# Side chains at the interface: a minibinder for a terminase small subunit

Target, the terminase small subunit of Buttiauxella sp. 3AFRM03: MNKPANEPENEGDEQGDDIEREIRLQEARIRLTEAQALAQELKNLRDERGVVDTAFCSFALSRLENDIASILDSIPLSMQRRFVDIGKAQLEFLKKLIAKATNNATTTSGKIPEMLDEYIDSAS

Starting binder, 85 residues: SDDEAERMAERMIAKAIEKARRRFWAFVRSKANPNGEIPRKDLEKQLKKYKKSVLKGPPKSFFKVLDAADDDDDDVDVDDILAAL

Predicted structure:
Amino acid sequence: MNKPANEPENEGDEQGDDIEREIRLQEARIRLTEAQALAQELKNLRDERGVVDTAFCSFALSRLENDIASILDSIPLSMQRRFVDIGKAQLEFLKKLIAKATNNATTTSGKIPEMLDEYIDSAS
Amino acid sequence: SDDEAERMAERMIAKAIEKARRRFWAFVRSKANPNGEIPRKDLEKQLKKYKKSVLKGPPKSFFKVLDAADDDDDDVDVDDILAAL
Repeated sequence: MNKPANEPENEGDEQGDDIEREIRLQEARIRLTEAQALAQELKNLRDERGVVDTAFCSFALSRLENDIASILDSIPLSMQRRFVDIGKAQLEFLKKLIAKATNNATTTSGKIPEMLDEYIDSAS
Repeated sequence: SDDEAERMAERMIAKAIEKARRRFWAFVRSKANPNGEIPRKDLEKQLKKYKKSVLKGPPKSFFKVLDAADDDDDDVDVDDILAAL
């Protein structure tokens, strides 16, 4: 997200800071609402019969894949902290490989509604 | 060796993820009742297996590529690295 270009104004322009703070608050509110909705869905399914349908399985897999991408992205930093002798070129090559692979994985996960529809349609 | 190595590693990771997804859905299909539902505990178990499979495969491939650039180093145990995360 890009801010308006009001460069002549000082850092900490009250309108720019207020807008950026409002965006961050709105994003945090959205994340909280999504987490609350997920928690309620899991509770409802547990209360019904202890079973879940395939649509929820797809949703749960997508959330897990996003978590996995975050873990994979952290591996190069963890290696740098734990292994002093890792070469800088090798570390940058590893970062590049992980970033490319996780971008492909998260892109597929981001299309889960489309994939779920195709899966349901192909199932008898 | 430039873009080719990157494309190969990307395909290896994507293939590992695709294989893990295929195994996940095969399990779901095998446990589904006539309404297309599975026990929540079976989903949780299979999600753990999926996570292990995806975290184990791509990092091992990366370390094999890195080790091939070295002469005579000790093998880095990927499981030890992942446990430290």

The site is mostly helical. Target C57, L61, L64, I68 and L72 form one nonpolar stretch, and F93, L94, L97 and I98 another, beside K96 and K100. Target V51 to D53 form a short strand. The binder meets these with three helices and a strand of its own.

All structures and binding effects here are computed, not measured. Every substitution is in the binder, and each variant is built on and compared with the template, the best design so far.

## I38Y/P59I

Q: Should I38Y/P59I go into an affinity-maturation round?

A: No; it is predicted to undermine binding, so the template stays. Y38 keeps the strand's backbone hydrogen bond to target V52 and its packing on C57, but binder E37 and L43 lose their packing on V52. In helix 2, position 59 trades target L72 for I98. The bulkier tyrosine may disturb the strand's fit, though either substitution could be responsible.

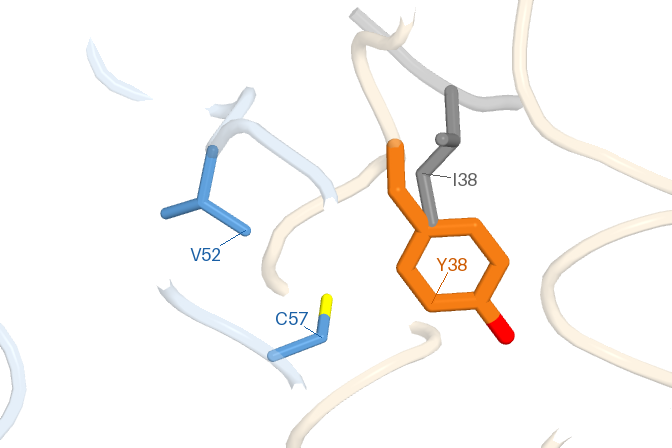
I38Y beside target V52 and C57, with the old side chain gray, the new one orange and target residues blue. Here and below, any dashes link polar atoms that lie close in one sampled model; only those that persist from model to model count as bonds in the text.

## D2E/E6K/A16V

Q: In which direction does D2E/E6K/A16V move predicted binding?

A: Downward, and the variant is dropped. In helix 1, E6 packs on target K96 and forms a salt bridge with K100, whereas K6 touches only F93. Positions 2 and 16 make no lasting contact before or after, so a positive charge near the target's lysines is the likeliest cause.

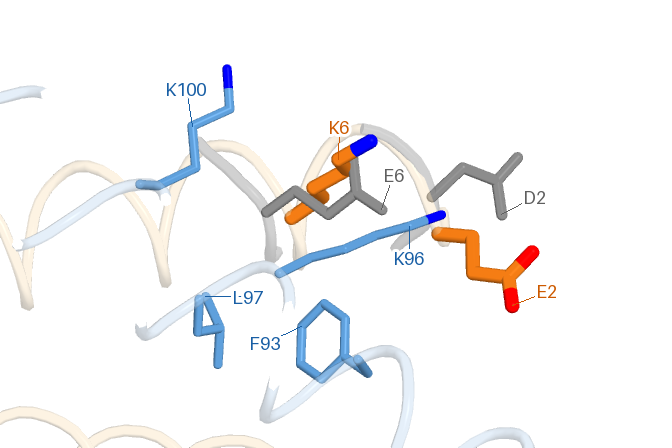
E6K and D2E, with target F93, K96, L97 and K100.

## E6A/A69L/D70L

Q: What is the predicted binding consequence of E6A/A69L/D70L?

A: Essentially unaltered binding, so the template stays. A6 gives up the salt bridge but packs on target F93 and L97. Neither new leucine, at the end of helix 2 or in the following loop, settles against the target. The salt bridge seems dispensable here, perhaps offset by nonpolar contact.

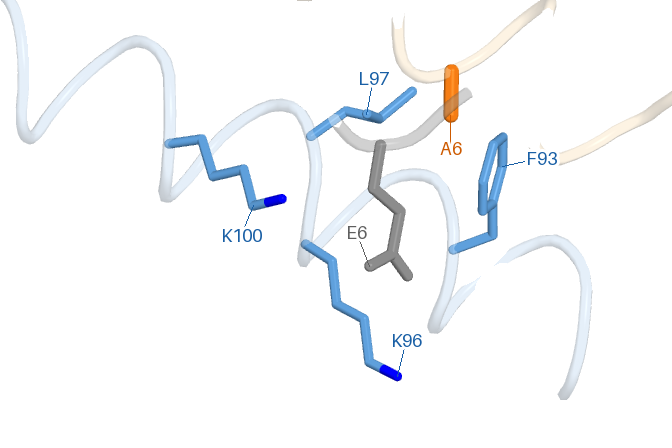
E6A, with target F93, K96, L97 and K100.

## E37N/L47K

Q: Does E37N/L47K compromise binding relative to the template?

A: Yes, severely in the prediction, and it is dropped. In the template, E37 lies along target V51, V52 and D53, while L47 in helix 2 sits against A60, L61 and L64. The variant has no reliable bound arrangement to inspect. Burying a charged lysine in that nonpolar patch is a plausible cause, but E37N may contribute.

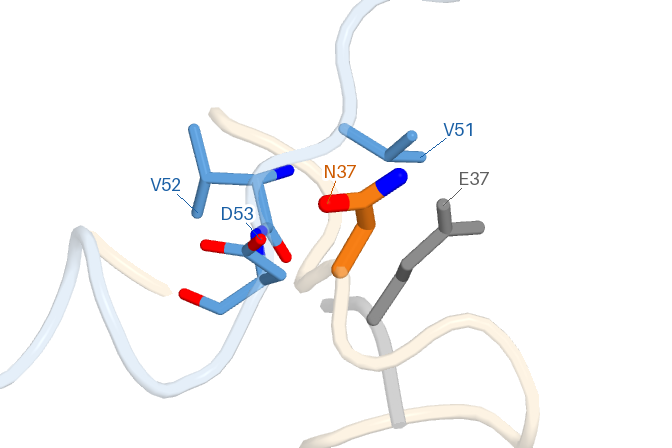
E37N laid onto the earlier design's pose, with target V51, V52 and D53.

## F24L/F62L

Q: With F24L/F62L, would the binder be expected to hold the target more firmly?

A: No, far less firmly, so the template stays. F24 in helix 1 rests on target C57 and L61, and F62 in helix 2 on L94, L97 and I98. The variant cannot be placed on the target with confidence. Shrinking both side chains may leave gaps, though their separate effects are unknown.

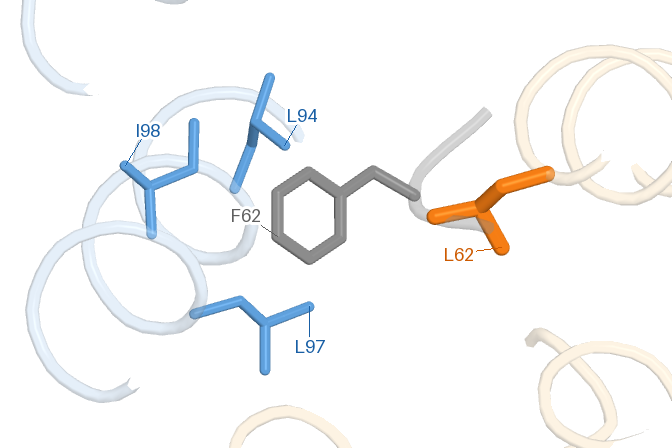
F62L laid onto the earlier design's pose, with target L94, L97 and I98.

## I17F/P34K

Q: Should I17F/P34K go into an affinity-maturation round?

A: Yes; it is predicted to boost binding and becomes the template. I17 in helix 1 only grazes target A105, whereas F17 packs against both N104 and A105. Binder L85 also picks up target I71. Loop position 34 stays clear of the target, so the ring's longer reach is the most visible explanation, although it is not tested alone.

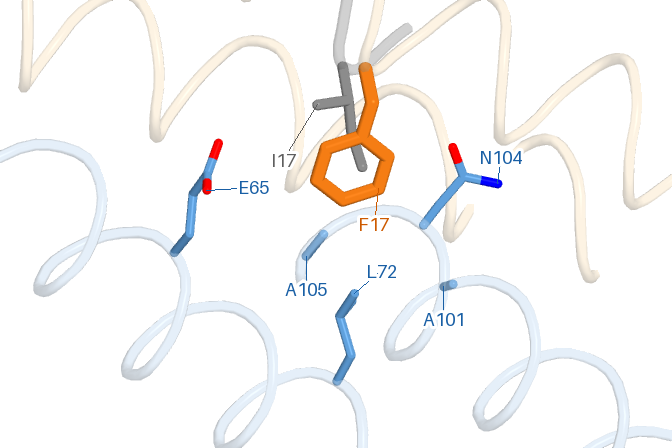
I17F, with target E65, L72, A101, N104 and A105.

## R7D/F62I/L66F

Q: In which direction does R7D/F62I/L66F move predicted binding?

A: Upward, and all three substitutions enter the template. F62 spans target L94, L97, I98 and A101, while the smaller I62 touches only I98. One turn along helix 2, F66 keeps the leucine's contacts with target F93 and L94 and adds Q90. Position 7 stays off the interface. Shifting bulk along the helix may improve the fit, and an aromatic at 62 is evidently not essential.

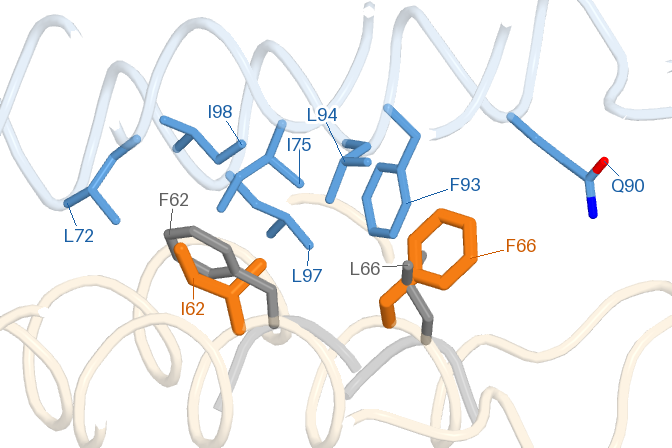
F62I and L66F, with target L72, I75, Q90, F93, L94, L97 and I98.

## E6Q/L47V/F66Y

Q: What is the predicted binding consequence of E6Q/L47V/F66Y?

A: Greatly reduced binding, so it is dropped. Q6 only brushes target K100, on which E6 packs. The shorter V47 keeps target L64 but loses A60 and L61. Y66 leaves target Q90, F93 and L94 for M79. With packing altered in three places, no single substitution can be blamed.

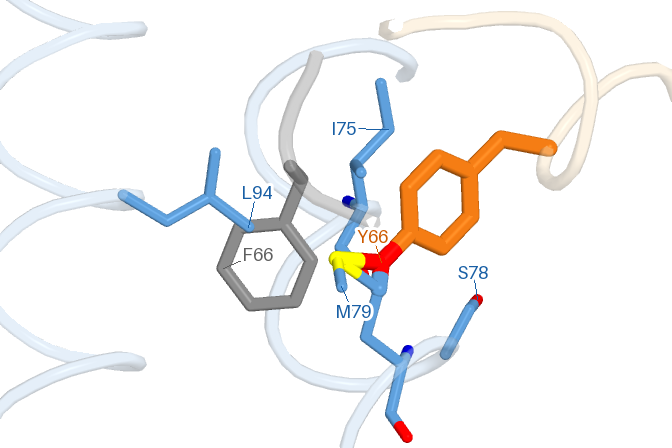
F66Y, with the old binder laid onto the new pose and target I75, S78, M79 and L94.

## A5M/A14V/I38T

Q: Does A5M/A14V/I38T compromise binding relative to the template?

A: Yes, in the prediction, and the template stays. T38 keeps the backbone bond to target V52 but loses C57. Nearby, binder V28 also leaves target C57, and binder G36 loses its backbone bond to target T54. A small polar residue may support this region poorly. In helix 1, M5 finds no stable contact, while V14 reaches target N104.

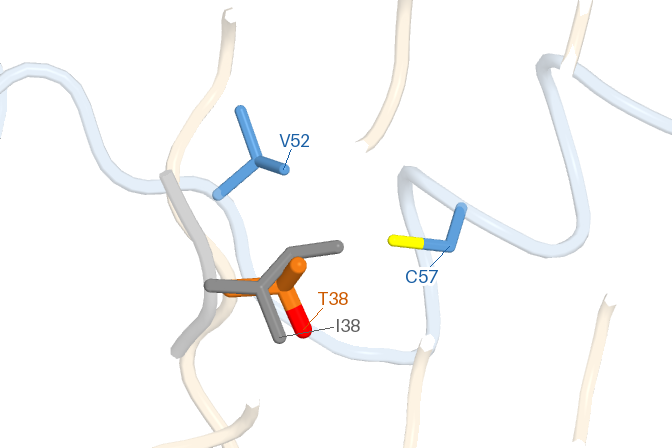
I38T, with target V52 and C57.

## A5L/A69Y

Q: With A5L/A69Y, would the binder be expected to hold the target more firmly?

A: Yes, more firmly, and this becomes the template. L5 packs on target F93, which A5 hardly reaches. Y69 keeps the alanine's contact with F93 and extends to Q90. In helix 1, E6 gains a salt bridge to target K96, I13 gains K100 and F17 gains A101. Together, the larger side chains may enclose F93 and seat that helix better.

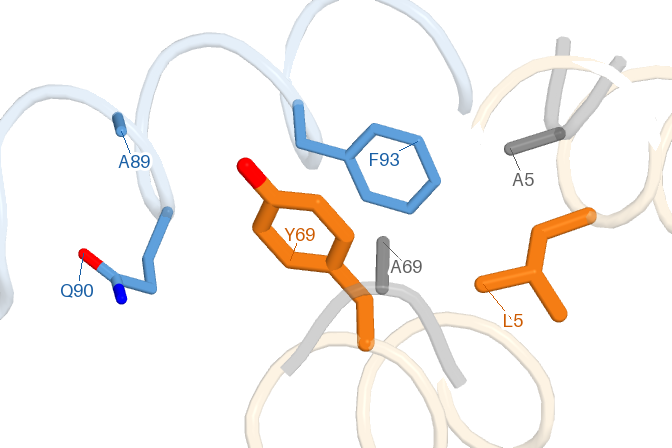
A69Y and A5L, with target A89, Q90 and F93.

## E6K/P39K

Q: Should E6K/P39K go into an affinity-maturation round?

A: No; it is predicted to undermine binding badly and is dropped. K6 packs on target F93 and L97 but loses the salt bridge to K96, and binder I13 and F17 shed contacts too. Strand position 39 only skims target G50 and V51 either way. Both E6K variants fare worse, unlike the one with E6A, which suggests repulsion from the target's lysines.

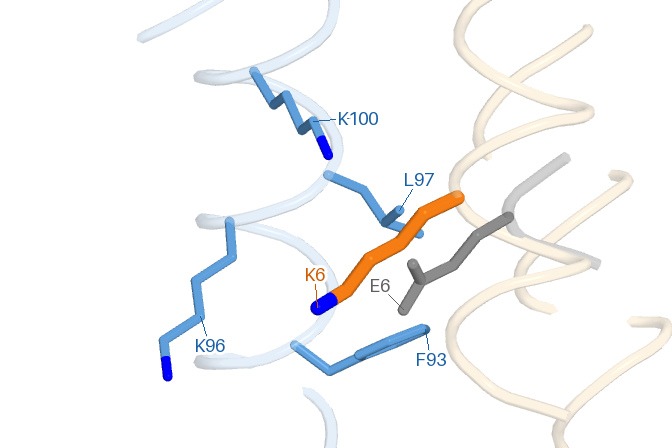
E6K, with target F93, K96, L97 and K100.

## E10M/I62F/V76A

Q: In which direction does E10M/I62F/V76A move predicted binding?

A: Sharply downward, so the template stays. M10 in helix 1 swaps a salt bridge with target K100 for packing on L97, K100 and A101. In the loop, A76 loses the valine's contacts with target M79 and F83. F62 adds target I75 and L94 to the isoleucine's L97 and I98, but this wider reach does not rescue the variant. Lost charge pairing, lost loop packing or crowding beside binder F66 could each matter.

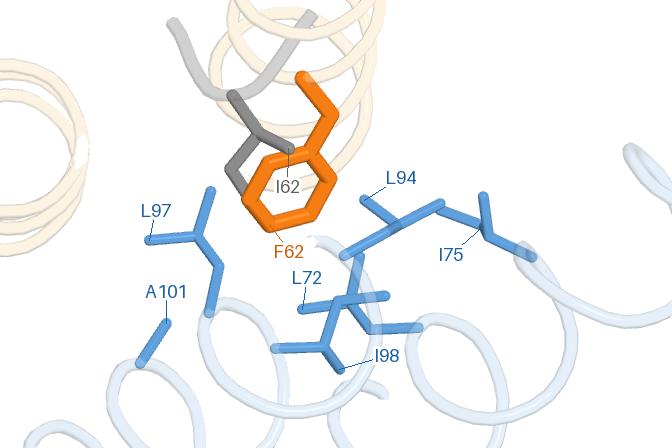
I62F, with target L72, I75, L94, L97, I98 and A101.

## I38V/Y50V

Q: What is the predicted binding consequence of I38V/Y50V?

A: Greatly reduced binding, and it is dropped. V38 retains the isoleucine's contacts with target V52 and C57. In helix 2, Y50 lies across target L61, E65 and I68 and hydrogen-bonds to E65, whereas V50 reaches only L64. Losing the ring and its hydroxyl is the likelier cause.

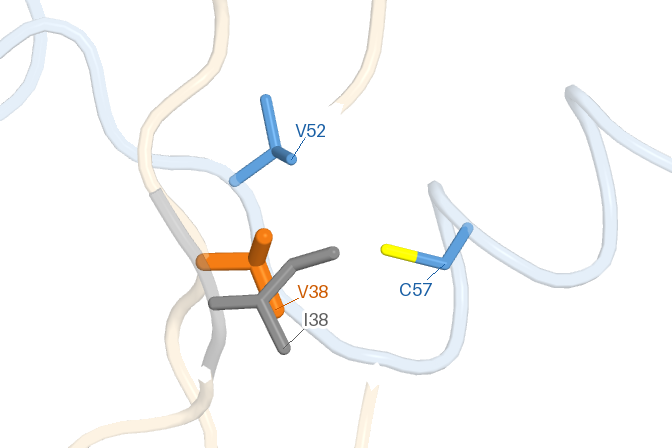
I38V, with target V52 and C57.

## A14S/D70V

Q: Does A14S/D70V compromise binding relative to the template?

A: No, it is predicted to roughly match the template, which stays. Position 14 still grazes target N104, and position 70 still packs on Q90. Binder P59 slips off target L72 without apparent cost. Both substituted positions seem peripheral enough to tolerate a change in polarity.

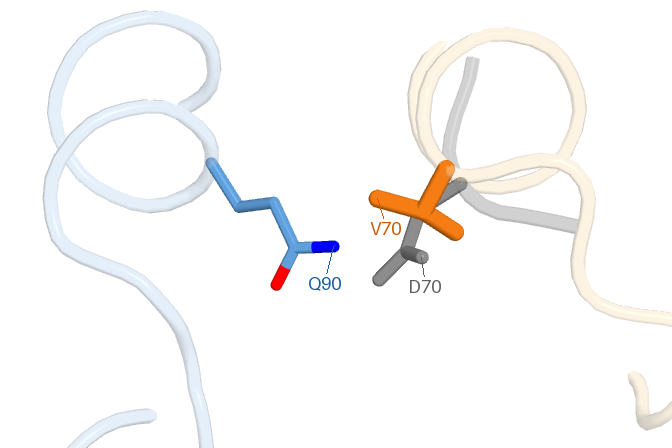
D70V, with target Q90.

## E10Q/L47I/F66K

Q: With E10Q/L47I/F66K, would the binder be expected to hold the target more firmly?

A: No, far less firmly, so it is dropped. The binder shifts on the target. Q10 loses the salt bridge to target K100, and K66 loses the phenylalanine's packing on Q90 and L94. I47 keeps only target L64, as V47 does. Side chains that branch next to the backbone may fit less well here than leucine, though the other losses could also explain the result.

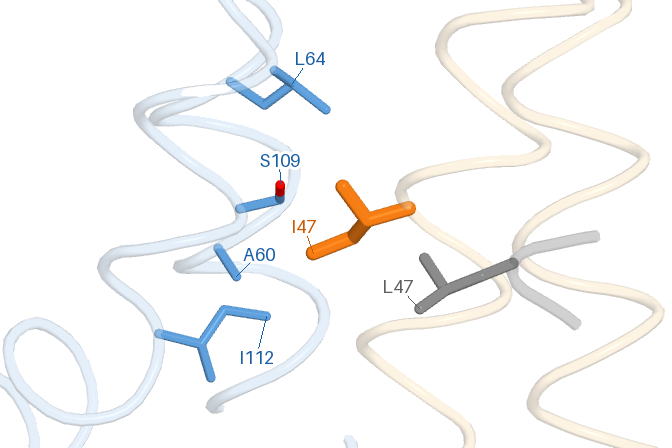
L47I, with the old binder laid onto the new pose and target A60, L64, S109 and I112.

## R21Y/F66Y

Q: Should R21Y/F66Y go into an affinity-maturation round?

A: It is optional; predicted binding is about the same, and the template stays. In helix 1, R21 forms a salt bridge with target E65 and a hydrogen bond to the N104 backbone. Y21 instead packs on target L61 and T108, which may compensate. Y66 keeps target Q90 and L94 and adds M79, so tyrosine can be accommodated here despite the E6Q/L47V/F66Y result.

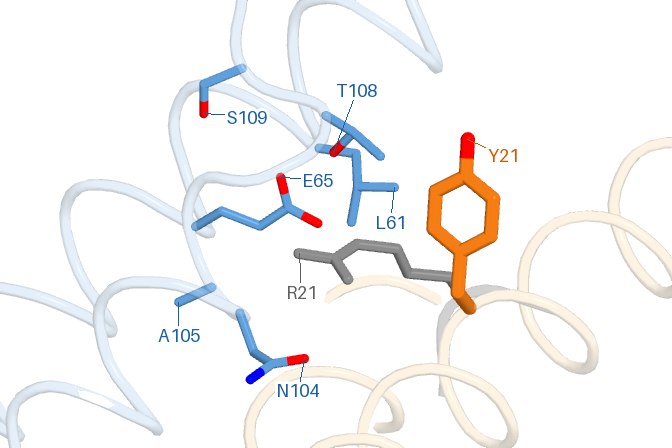
R21Y, with target L61, E65, N104, A105, T108 and S109.

## What this target asks of a binder

The best design overall carries A5L/R7D/I17F/P34K/F62I/L66F/A69Y. It is predicted to bind far better than the starting binder, with a confidently modelled interface.

Final binder: SDDELEDMAERMIAKAFEKARRRFWAFVRSKANKNGEIPRKDLEKQLKKYKKSVLKGPPKSIFKVFDAYDDDDDDVDVDDILAAL

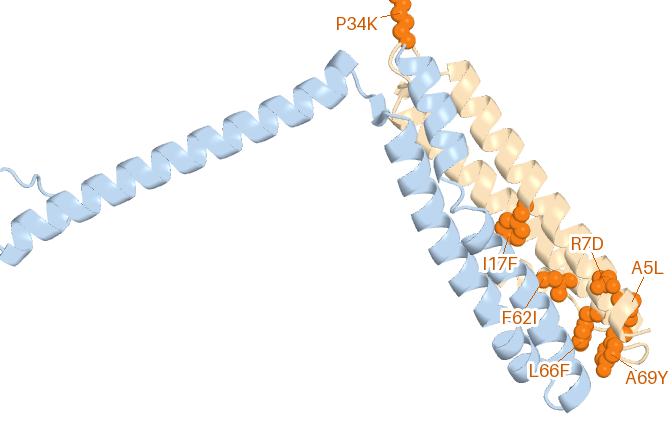
The final complex, with the target pale blue, the binder pale orange and side chains that differ from the start as orange spheres.

Because substitutions come in groups, the preferences at single positions are inferences. The predictions favor a nonpolar core, with binder F24 and W25 on target L61, L47 across target A60, L61 and L64, and Y50 adding a hydrogen bond to target E65. They also favor keeping I38, whose backbone pairs with target V52 while its side chain meets C57.

Along the target's later helix, they favor L5 and Y69 around target F93, F17 against target N104 and A105, and a compact I62 beside an aromatic at 66. Glutamates at binder 6 and 10 complement target K96 and K100. Binder positions 14, 21 and 70 appear more tolerant.

The predictions argue against lysine at binder 6, 47 or 66, against shortening the side chains at 24, 47, 50 or 76, and against removing the charge at 10.